The target is the 2,3-diphosphoglycerate-dependent phosphoglycerate mutase of Natronorubrum.

Target sequence: MTQADHPNTDDDLRLLLVRHGESIYNEQNRLAGRTDVELNARGKRQAKALAERFRDTELDTVYSSSLSRALETATIASEPHGIDITTVDTLCERSFGRLEERHKPAVERSRAETNVNRSEWCPPGGETRQDVADRVVPFVERLIDEHRGEVVMIVAHSGVNKTLLAALTSGDCMWGHRIAQNNTALNVLEYNGSWTLERVNDTAHLEALR

Starting minibinder sequence: MRIRFIITDDDGEEETIEIPLDPDSDEPLSVRTSEGRLVSPDGIEGSEIEGDVVTFRADVDNPPPDPSQVDRW

In silico complex, binder last:
């Protein structure tokens, strides 16, 4: 298939999907979910490294989850561009309900005891991965028309990003947990009649912090 | 749904590996090349969807993250 058989690439939405920097709970190996946990010092340095990476990147619009770790990452990473950030509650992390703030090994044991596959598991009082997809996929798909030909950054969370990467590329969010998402990971997607995943879990900007 | 890896080795030659997509596995996506290298989609360039296949293109020197550093949530 040649370039002449596709829509004009000038109409393509380019999505820079970013996970927030390291939070206090990431450091403590605790599950945050909707709990509003701040970035730690390393997380702020990671966001600054991302800002340097984006220094010469055109950014037209910045969306962020309303949780402070995502908003602060977005604020730091987009500071050179001087763009107002739109916060979006819909982009908040997967709710883990009653398991929020627990140490992750304890959560893994709790899940394992249910004998429910990871792809289908619902934390008590929280969300399944499909529940996340049902809220975040429509939001991102509206951006196709709203931001044609633009470069849009979204700063969100591990669960949201994994869900989007799987759902947008395959139509099925259930395998998304198999996609790694490091703090400040950069994922790049482009829409040109369908979603193309151009980059996954890229942390090259963090090599400067060695 | 299937995952296809198109992996470019150090000599510039490509190897194509398809695996079934298992949503119930706890392991990060990865494949083992014919030469024994373990390759993941981390930091890759380019992907495509063609029917029920998602294709990743990676250099052979693209190992999966350390399991102890993987956020499974």
């Amino acid at each position: 298939m040649t370039q002449a058989d596709h829509p004009n690439t000038d109409d393509d939405l380019r999505l820079l999907l970013v996970r927030h920097g390291e939070s206090i709970y990431n450091e403590q190996n605790r599950l945050a979910g909707r709990t509003d946990v701040e970035l730690n010092a390393r997380g702020k340095r990671q966001a600054k490294a991302l800002a340097e990476r984006f220094r010469d990147t055109e950014l037209d619009t910045v969306y962020s989850s309303s949780l402070s770790r995502a908003l602060e990452t977005a604020t730091i990473a987009s500071e050179p561009h001087g763009i107002d950030i739109t916060t979006v509650d819909t982009l908040c992390e997967r709710s883990f309900g009653r398991l929020e703030e627990r140490h992750k090994p304890a959560v893994e044991r709790s899940r394992a005891e249910t004998n429910v596959n990871r792809s289908e598991w619902c934390p008590p009082g929280g969300e399944t991965r499909q529940d996340v997809a049902d809220r975040v996929v429509p939001f991102v798909e509206r951006l196709i028309d709203e931001h044609r030909g633009e470069v849009v950054m979204i700063v969100a969370h591990s669960g949201v990003n994994k869900t989007l990467l799987a759902a947008l590329t395959s139509g099925d969010c259930m395998w998304g947990h198999r996609i790694a998402q490091n703090n400040t990971a950069l994922n790049v997607l482009e829409y040109n009649g369908s979603w193309t995943l151009e980059r996954v879990n890229d942390t090259a900007h963090l090599e400067a912090l060695r | 749904m299937r995952i296809r890896f198109i992996i470019t080795d150090d000599d510039g030659e490509e190897e194509t590996i398809e695996i079934p997509l298992d949503p119930d596995s706890d392991e990060p996506l990865s494949v083992r090349t014919s030469e024994g290298r373990l390759v993941s989609p981390d930091g890759i360039e380019g992907s495509e969807i063609e029917g029920d296949v998602v294709t990743f293109r990676a250099d052979v020197d693209n190992p999966p993250p350390d399991p102890s550093q993987v956020d499974r949530w």

Every structure and binding effect described here is computed rather than measured.

Problem: Binder Ser25 lies against target Arg178 and hydrogen-bonds through its backbone to His177, while binder Arg72 grazes target Arg118, Lys162 and His177. Do S25A and R72S push predicted affinity up or down?

Solution: Neither, it seems, so the starting sequence remains the working design. Ala25 keeps serine's contacts, suggesting that the hydroxyl is dispensable. Ser72 hydrogen-bonds to target Glu108 and Arg118 without evident benefit.

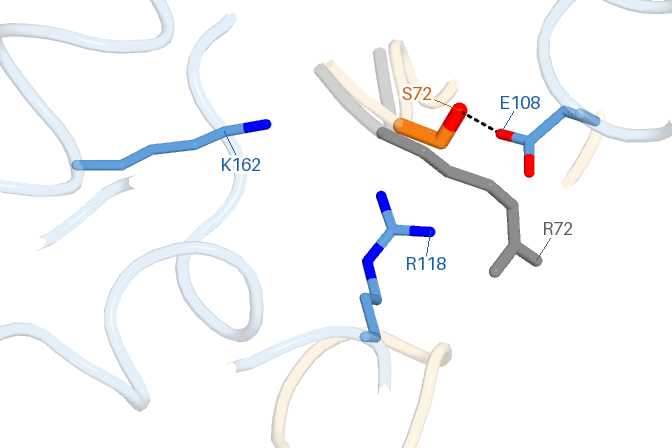
R72S beside target Glu108, Arg118 and Lys162, with the old side chain gray, the new one orange and target residues blue. Throughout, dashed lines are the polar contacts of just the one model drawn; the text follows the consensus of the predictions, so the two can differ.

Problem: Binder Asp24 touches target Asn117 and hydrogen-bonds to Ser119. Binder Asp26 forms salt bridges with target Arg111 and Arg118, and binder Asp42 hydrogen-bonds to target Asn201. Is a candidate with D24T, D26K and D42L predicted to bind more tightly than the working design?

Solution: No, predicted binding is weaker, and it is dropped. It cannot be placed reliably on the target, so its contacts are unknown. Lysine facing arginines is a plausible cause, though no mutation is isolated.

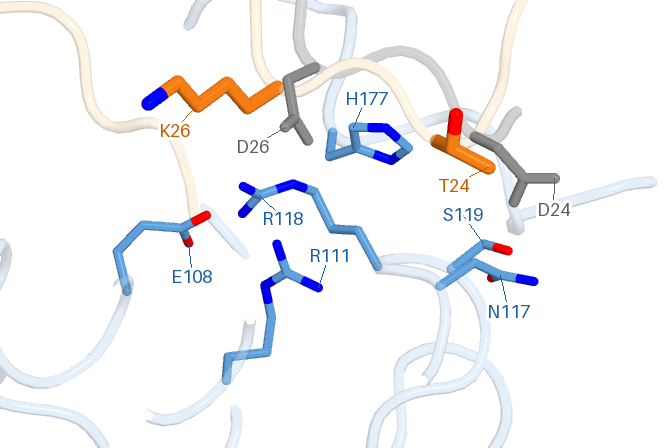
D24T and D26K with target Arg111, Asn117, Arg118 and Ser119.

Problem: Binder Pro23 touches target Met174 and hydrogen-bonds through its backbone to His177, while binder Pro28 skims target Arg178. With P23V and P28W, is modelled binding better, worse or the same?

Solution: About the same, and neither is kept. Val23 adds target Trp175, and Trp28 covers target Arg178, Ile179 and Ala180. The contacts do not explain why this brings no gain.

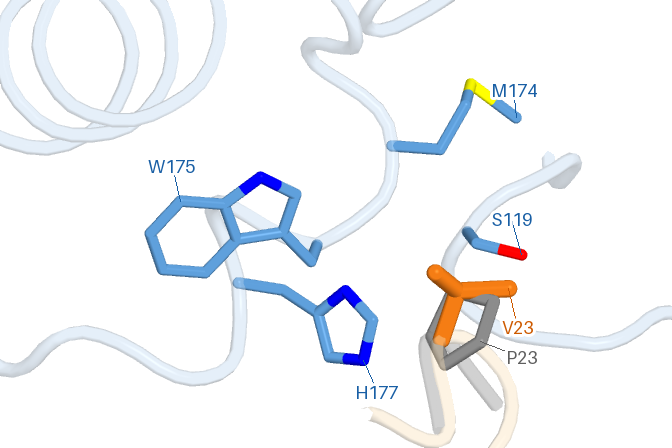
P23V with target Met174, Trp175 and His177.

Problem: Binder Pro41 hardly reaches target Val200, and binder Glu45 forms a salt bridge with target Arg199. Predict the direction in which P41L and E45T shift affinity.

Solution: Upward; predicted affinity rises, and both join the working design. Leu41 nestles against target Trp175, Ile179 and Val200, and binder Ile44 gains target Leu197 and Glu198. The added nonpolar burial may outweigh losing the salt bridge and the backbone hydrogen bonds of binder Gly43 and Gly46.

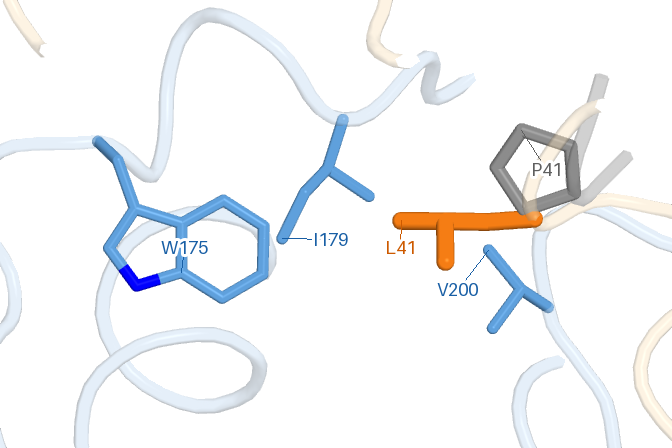
P41L with target Trp175, Ile179 and Val200.

Problem: The binder's last residue, Trp73, sits among target Leu31, Phe96, Lys104, Val107, Glu108 and Trp121. Would W73F be worth keeping?

Solution: Not especially; predicted binding barely changes, and tryptophan stays. Phe73 keeps all those neighbours except Trp121, so a smaller aromatic ring apparently suffices.

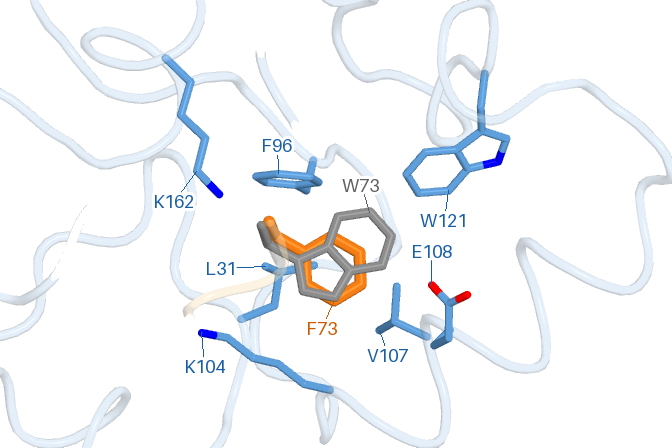
W73F with target Leu31, Phe96, Val107 and Trp121.

Problem: The backbone of binder Glu27 hydrogen-bonds to target Arg178, and binder Ile44 rests on target Leu197, Glu198 and Val200. Do the loop mutations E27D and I44A push computed affinity up or down?

Solution: Down, so both are discarded. Asp27 preserves the hydrogen bond, but Ala44 scarcely reaches the target, and binder Leu41 loses target Trp175. Alanine is probably too short here, although E27D may contribute.

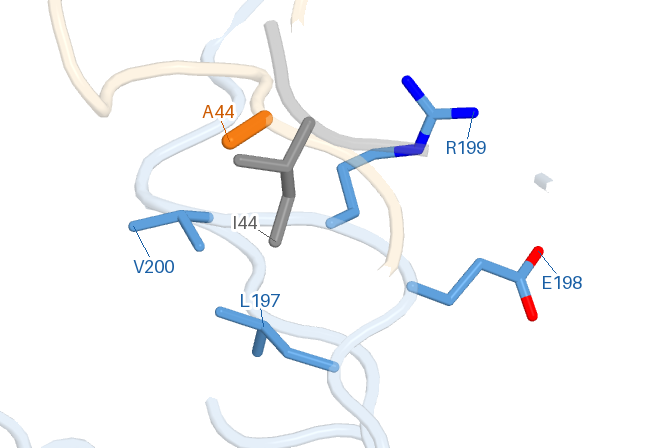
I44A with target Leu197, Glu198, Arg199 and Val200.

Problem: Binder Pro28, in a loop, only brushes target Arg178. Is the P28L candidate expected to bind more tightly than the working design?

Solution: Yes, predicted binding is tighter, and P28L is kept. Leu28 lies against target Arg178 and Ala180, and binder Asp24 gains a hydrogen bond to target Asn117 while losing one to Ser119. Leucine probably covers surface that proline misses. Tryptophan covered it too without a gain, so size may matter, or P23V may have masked a benefit.

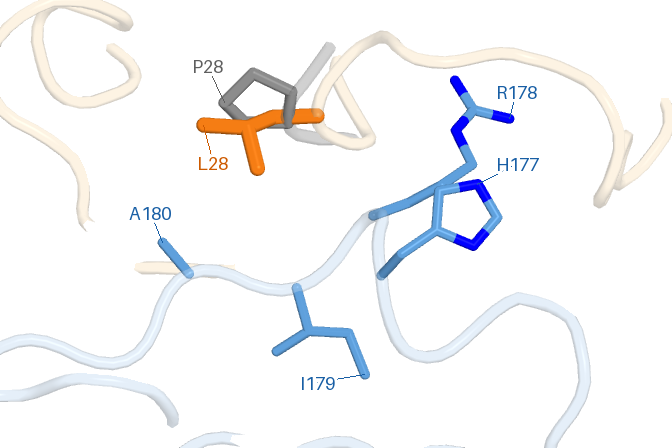
P28L with target Arg178, Ile179 and Ala180.

Problem: Binder Met1 touches target Ser170, the backbone of binder Asp22 hydrogen-bonds to target Arg178, and binder Trp73 fills the pocket around target Phe96. With M1S, D22Y and W73Q, is predicted binding better, worse or the same?

Solution: Far worse, and the candidate is rejected. Ser1 and Tyr22 make only glancing contact, and Gln73 retains just target Leu31. Since phenylalanine is tolerated there, losing the aromatic ring is a likely cause, though the mutations cannot be separated.

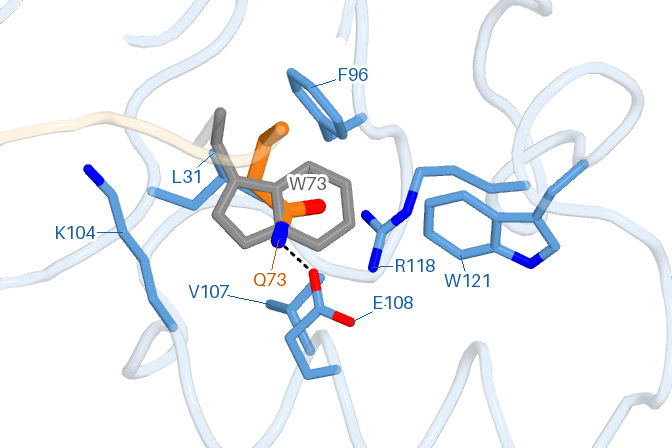
W73Q with target Leu31, Phe96, Val107 and Trp121.

Problem: Binder Ile44 now touches target Leu197 and Val200, while binder Ile49, on a strand, meets target Ser170. Predict how I44V and I49T shift affinity.

Solution: Upward; computed affinity rises, and both are carried forward. Val44 still reaches target Leu197, unlike alanine, and Thr49 hydrogen-bonds to the backbone of target Thr169. Binder Phe56 and Pro65 gain target Leu197 and Ala180, respectively. The new bond or a closer overall fit could be responsible.

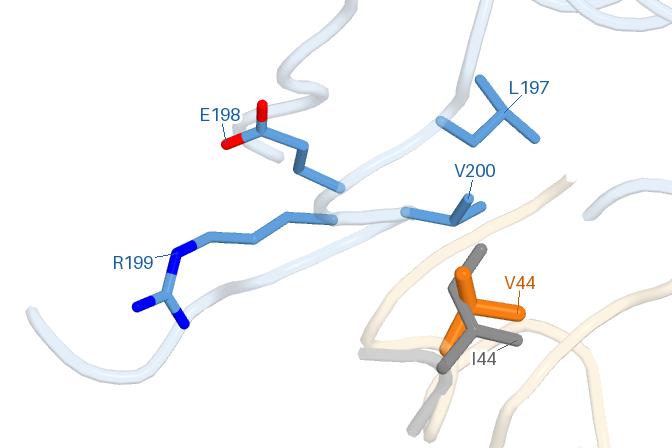
I44V with target Leu197, Glu198, Arg199 and Val200.

Problem: Binder Asp26 pairs with target Arg118, binder Leu28 covers target Arg178 through Ala180, and binder Phe56 touches target Leu197. Would D26E, L28M and F56W be worth keeping?

Solution: No, predicted binding declines sharply. Glu26 pairs with target Arg111 and Arg118 but approaches negatively charged Glu108. Met28 keeps leucine's neighbours, while Trp56 reaches target Trp175 and binder Leu41 loses it. Crowding by the larger ring is one possible explanation.

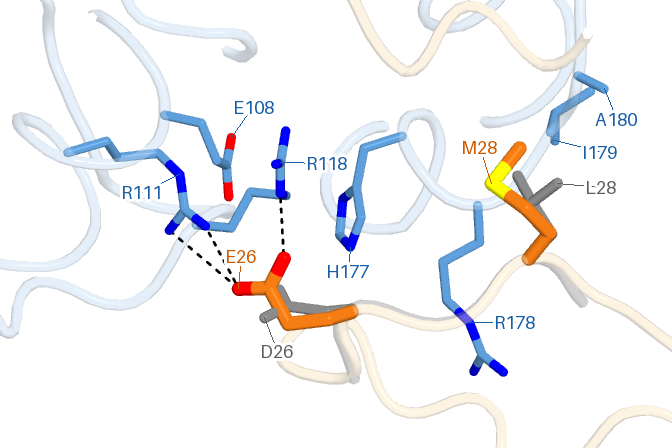
L28M and D26E with target Glu108, Arg111, Arg118 and Arg178.

Problem: Binder Leu41 sits against target Trp175, Ile179 and Val200, and binder Thr45 grazes target Leu197 and Glu198. Do L41K and T45N push modelled affinity up or down?

Solution: Far down, so neither is adopted. Lys41 loses target Trp175, Asn45 remains peripheral, and binder Val44 loses target Leu197. Placing a charge against this hydrophobic patch is probably costly.

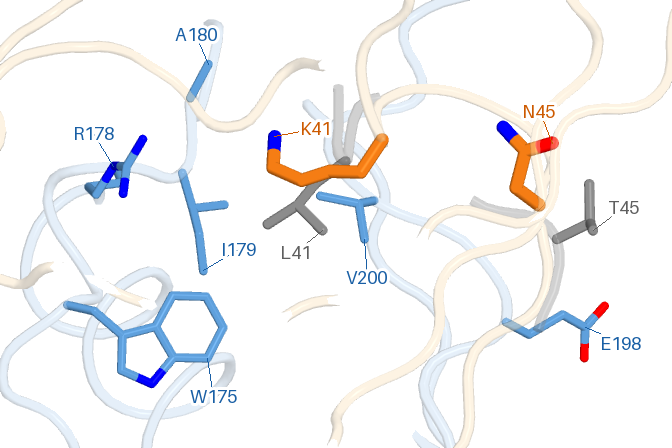
L41K and T45N with target Trp175, Ile179, Glu198 and Val200.

Problem: Binder Leu21 contacts target Trp175, binder Leu28 lies along target Arg178 through Ala180, and binder Phe56 meets target Leu197. Is a candidate with L21E, L28K and F56Q predicted to bind more tightly?

Solution: No, predicted binding is much weaker, and the working design stands. No dependable bound arrangement emerges, so contacts cannot explain the result. Making these hydrophobic side chains charged or polar presumably removes favorable burial.

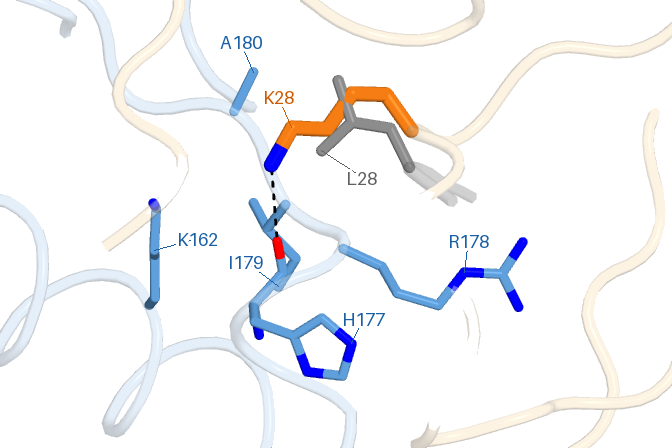
L28K with target Arg178, Ile179 and Ala180.

Problem: Binder Leu29, in a loop, rests on target Trp175 and Arg178 and shares a backbone hydrogen bond with the latter. With L29R, is computed binding better, worse or the same?

Solution: Far worse, so leucine stays. The binder shifts: Arg29 instead touches target Ala180 and hydrogen-bonds to Asn182, while binder Pro23 loses target Trp175 and His177. The site probably cannot accommodate a long, positive side chain beside the target's own arginine.

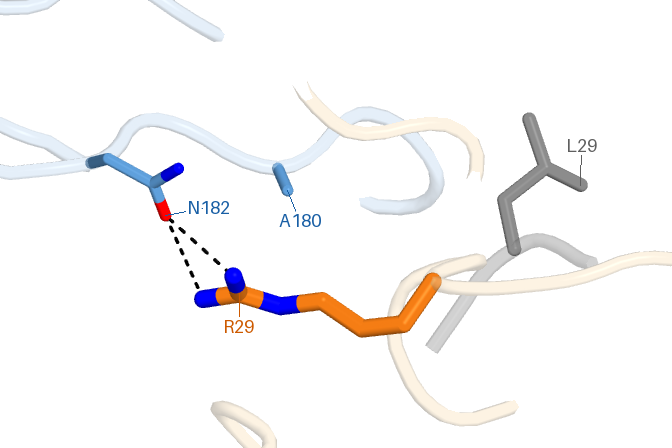
L29R with target Ala180 and Asn182, the old binder overlaid on the new pose.

Problem: Binder Arg72 lies against target Arg118, bringing positive charges together, and hydrogen-bonds to it through the backbone. Predict the direction in which R72F shifts affinity.

Solution: Neither; predicted affinity is essentially unchanged, as is the working design. Phe72 keeps the bond, removes the charge and adds target Glu108. Binder Trp73 loses target Trp121, which may offset any benefit.

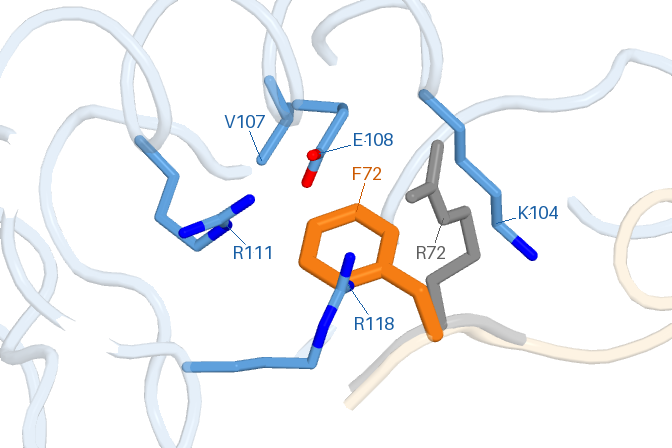
R72F with target Glu108, Arg111 and Arg118.

Problem: Binder Ser25 contacts target His177 and Arg178, binder Arg72 adjoins target Arg118, and binder Trp73 occupies the pocket around target Phe96. Would S25A, R72F and W73F together be worth keeping?

Solution: Yes, predicted binding improves, and all are adopted. Ala25 keeps serine's contacts, Phe72 touches target Arg118 and His177, and Phe73 reaches both target Leu31 and Trp121. Binder Asp24 gains hydrogen bonds to the backbone of target Arg118 and Ser119. Each mutation appeared earlier in a neutral candidate, so the gain may depend on combining them, perhaps because the neighbouring phenylalanines fit well together.

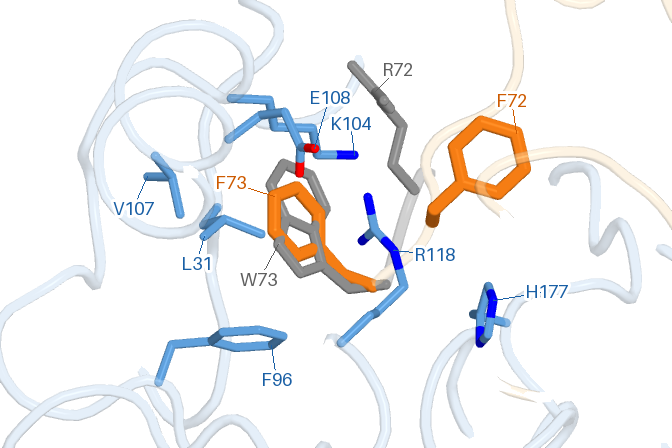
W73F and R72F with target Leu31, Phe96, Arg118 and His177.

Problem: On a binder strand, Gly46 skims target Leu197 and Glu198, while binder Glu48 has no lasting target contact. Do G46S and E48S push predicted affinity up or down?

Solution: Up, and both are kept. Neither serine makes substantial contact, though binder Val44 trades target Leu197 for Arg199 and Val200. The contacts offer no clear explanation. Replacing glycine may steady the strand, or removing a negative charge may help.

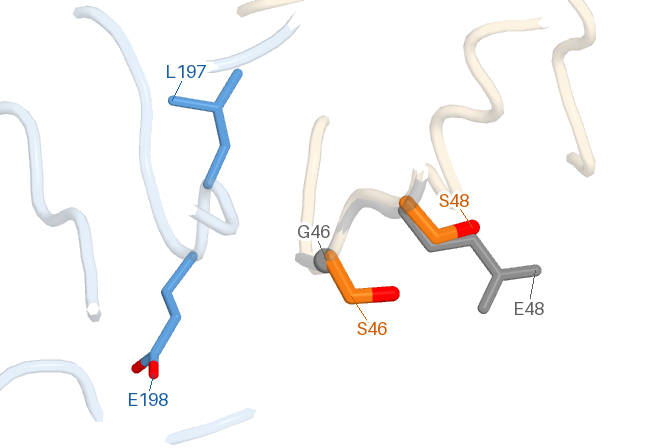
G46S and E48S with target Leu197 and Glu198.

Problem: Binder Ala25 contacts target His177 and Arg178. Binder Ser46 grazes target Leu197, while binder Ser47 hydrogen-bonds to that residue's backbone through both its own backbone and its hydroxyl. Is a candidate with A25W, S46V and S47V expected to bind more tightly?

Solution: No, predicted binding is far weaker, and it is discarded. Trp25 gains no partners, Val46 stays marginal, and Val47 loses steady contact. Binder Glu27 also loses its salt bridge to target Arg178. Losing Ser47's hydrogen bonds is a likely cause, though it is not isolated.

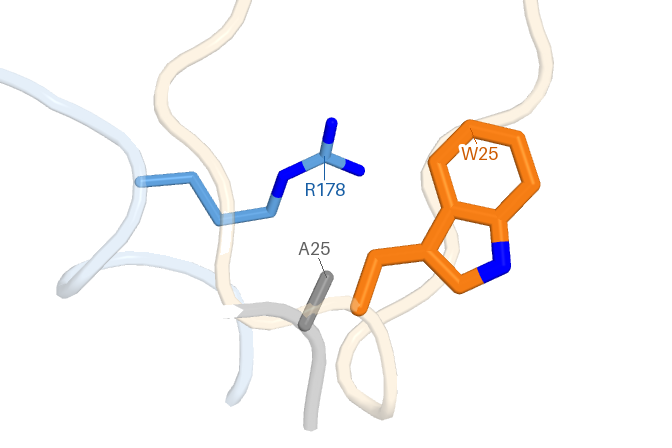
A25W with target Arg178.

The best design overall carries S25A, P28L, P41L, I44V, E45T, G46S, E48S, I49T, R72F and W73F. It is predicted to bind far better than the start, with a confidently modelled interface.

Final sequence: MRIRFIITDDDGEEETIEIPLDPDADELLSVRTSEGRLVSLDGVTSSSTEGDVVTFRADVDNPPPDPSQVDFF

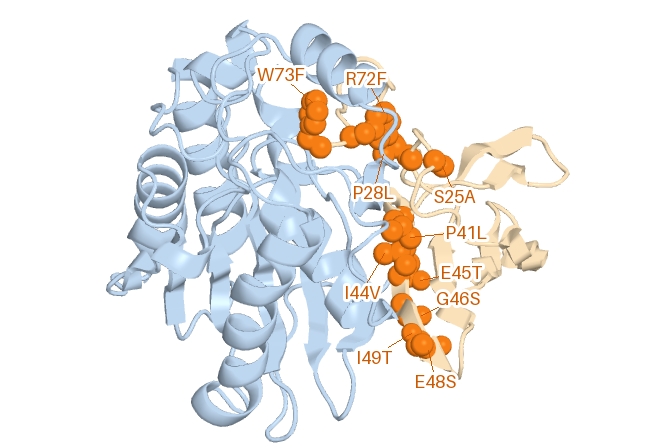
The final complex, with the target pale blue, the binder pale orange and side chains that differ from the start as orange spheres.

The predictions favor a hydrophobic center, with binder leucines at 21, 28, 29 and 41 against target Trp175, Arg178 through Ala180, and Val200. Nearby, they favor valine or isoleucine at binder position 44 and phenylalanine at 56. The pocket around target Phe96 suits an aromatic ring at binder position 73, with phenylalanines at both 72 and 73, alongside Ala25, faring best.

Around that center, the favored design makes specific polar contacts: binder Asp24 to target Ser119, binder Asp26 to target Arg111 and Arg118, and the hydroxyls of binder Ser47 and Thr49 to the target backbone at Leu197 and Thr169. Serines at binder positions 46 and 48 are favored as a pair despite little contact.

The clearest thing to avoid is arginine at binder position 29. Predictions for combined mutations also argue against charges at 21, 28 or 41, lysine at 26, alanine at 44, valine at 47, tryptophan or glutamine at 56, and losing the ring at 73.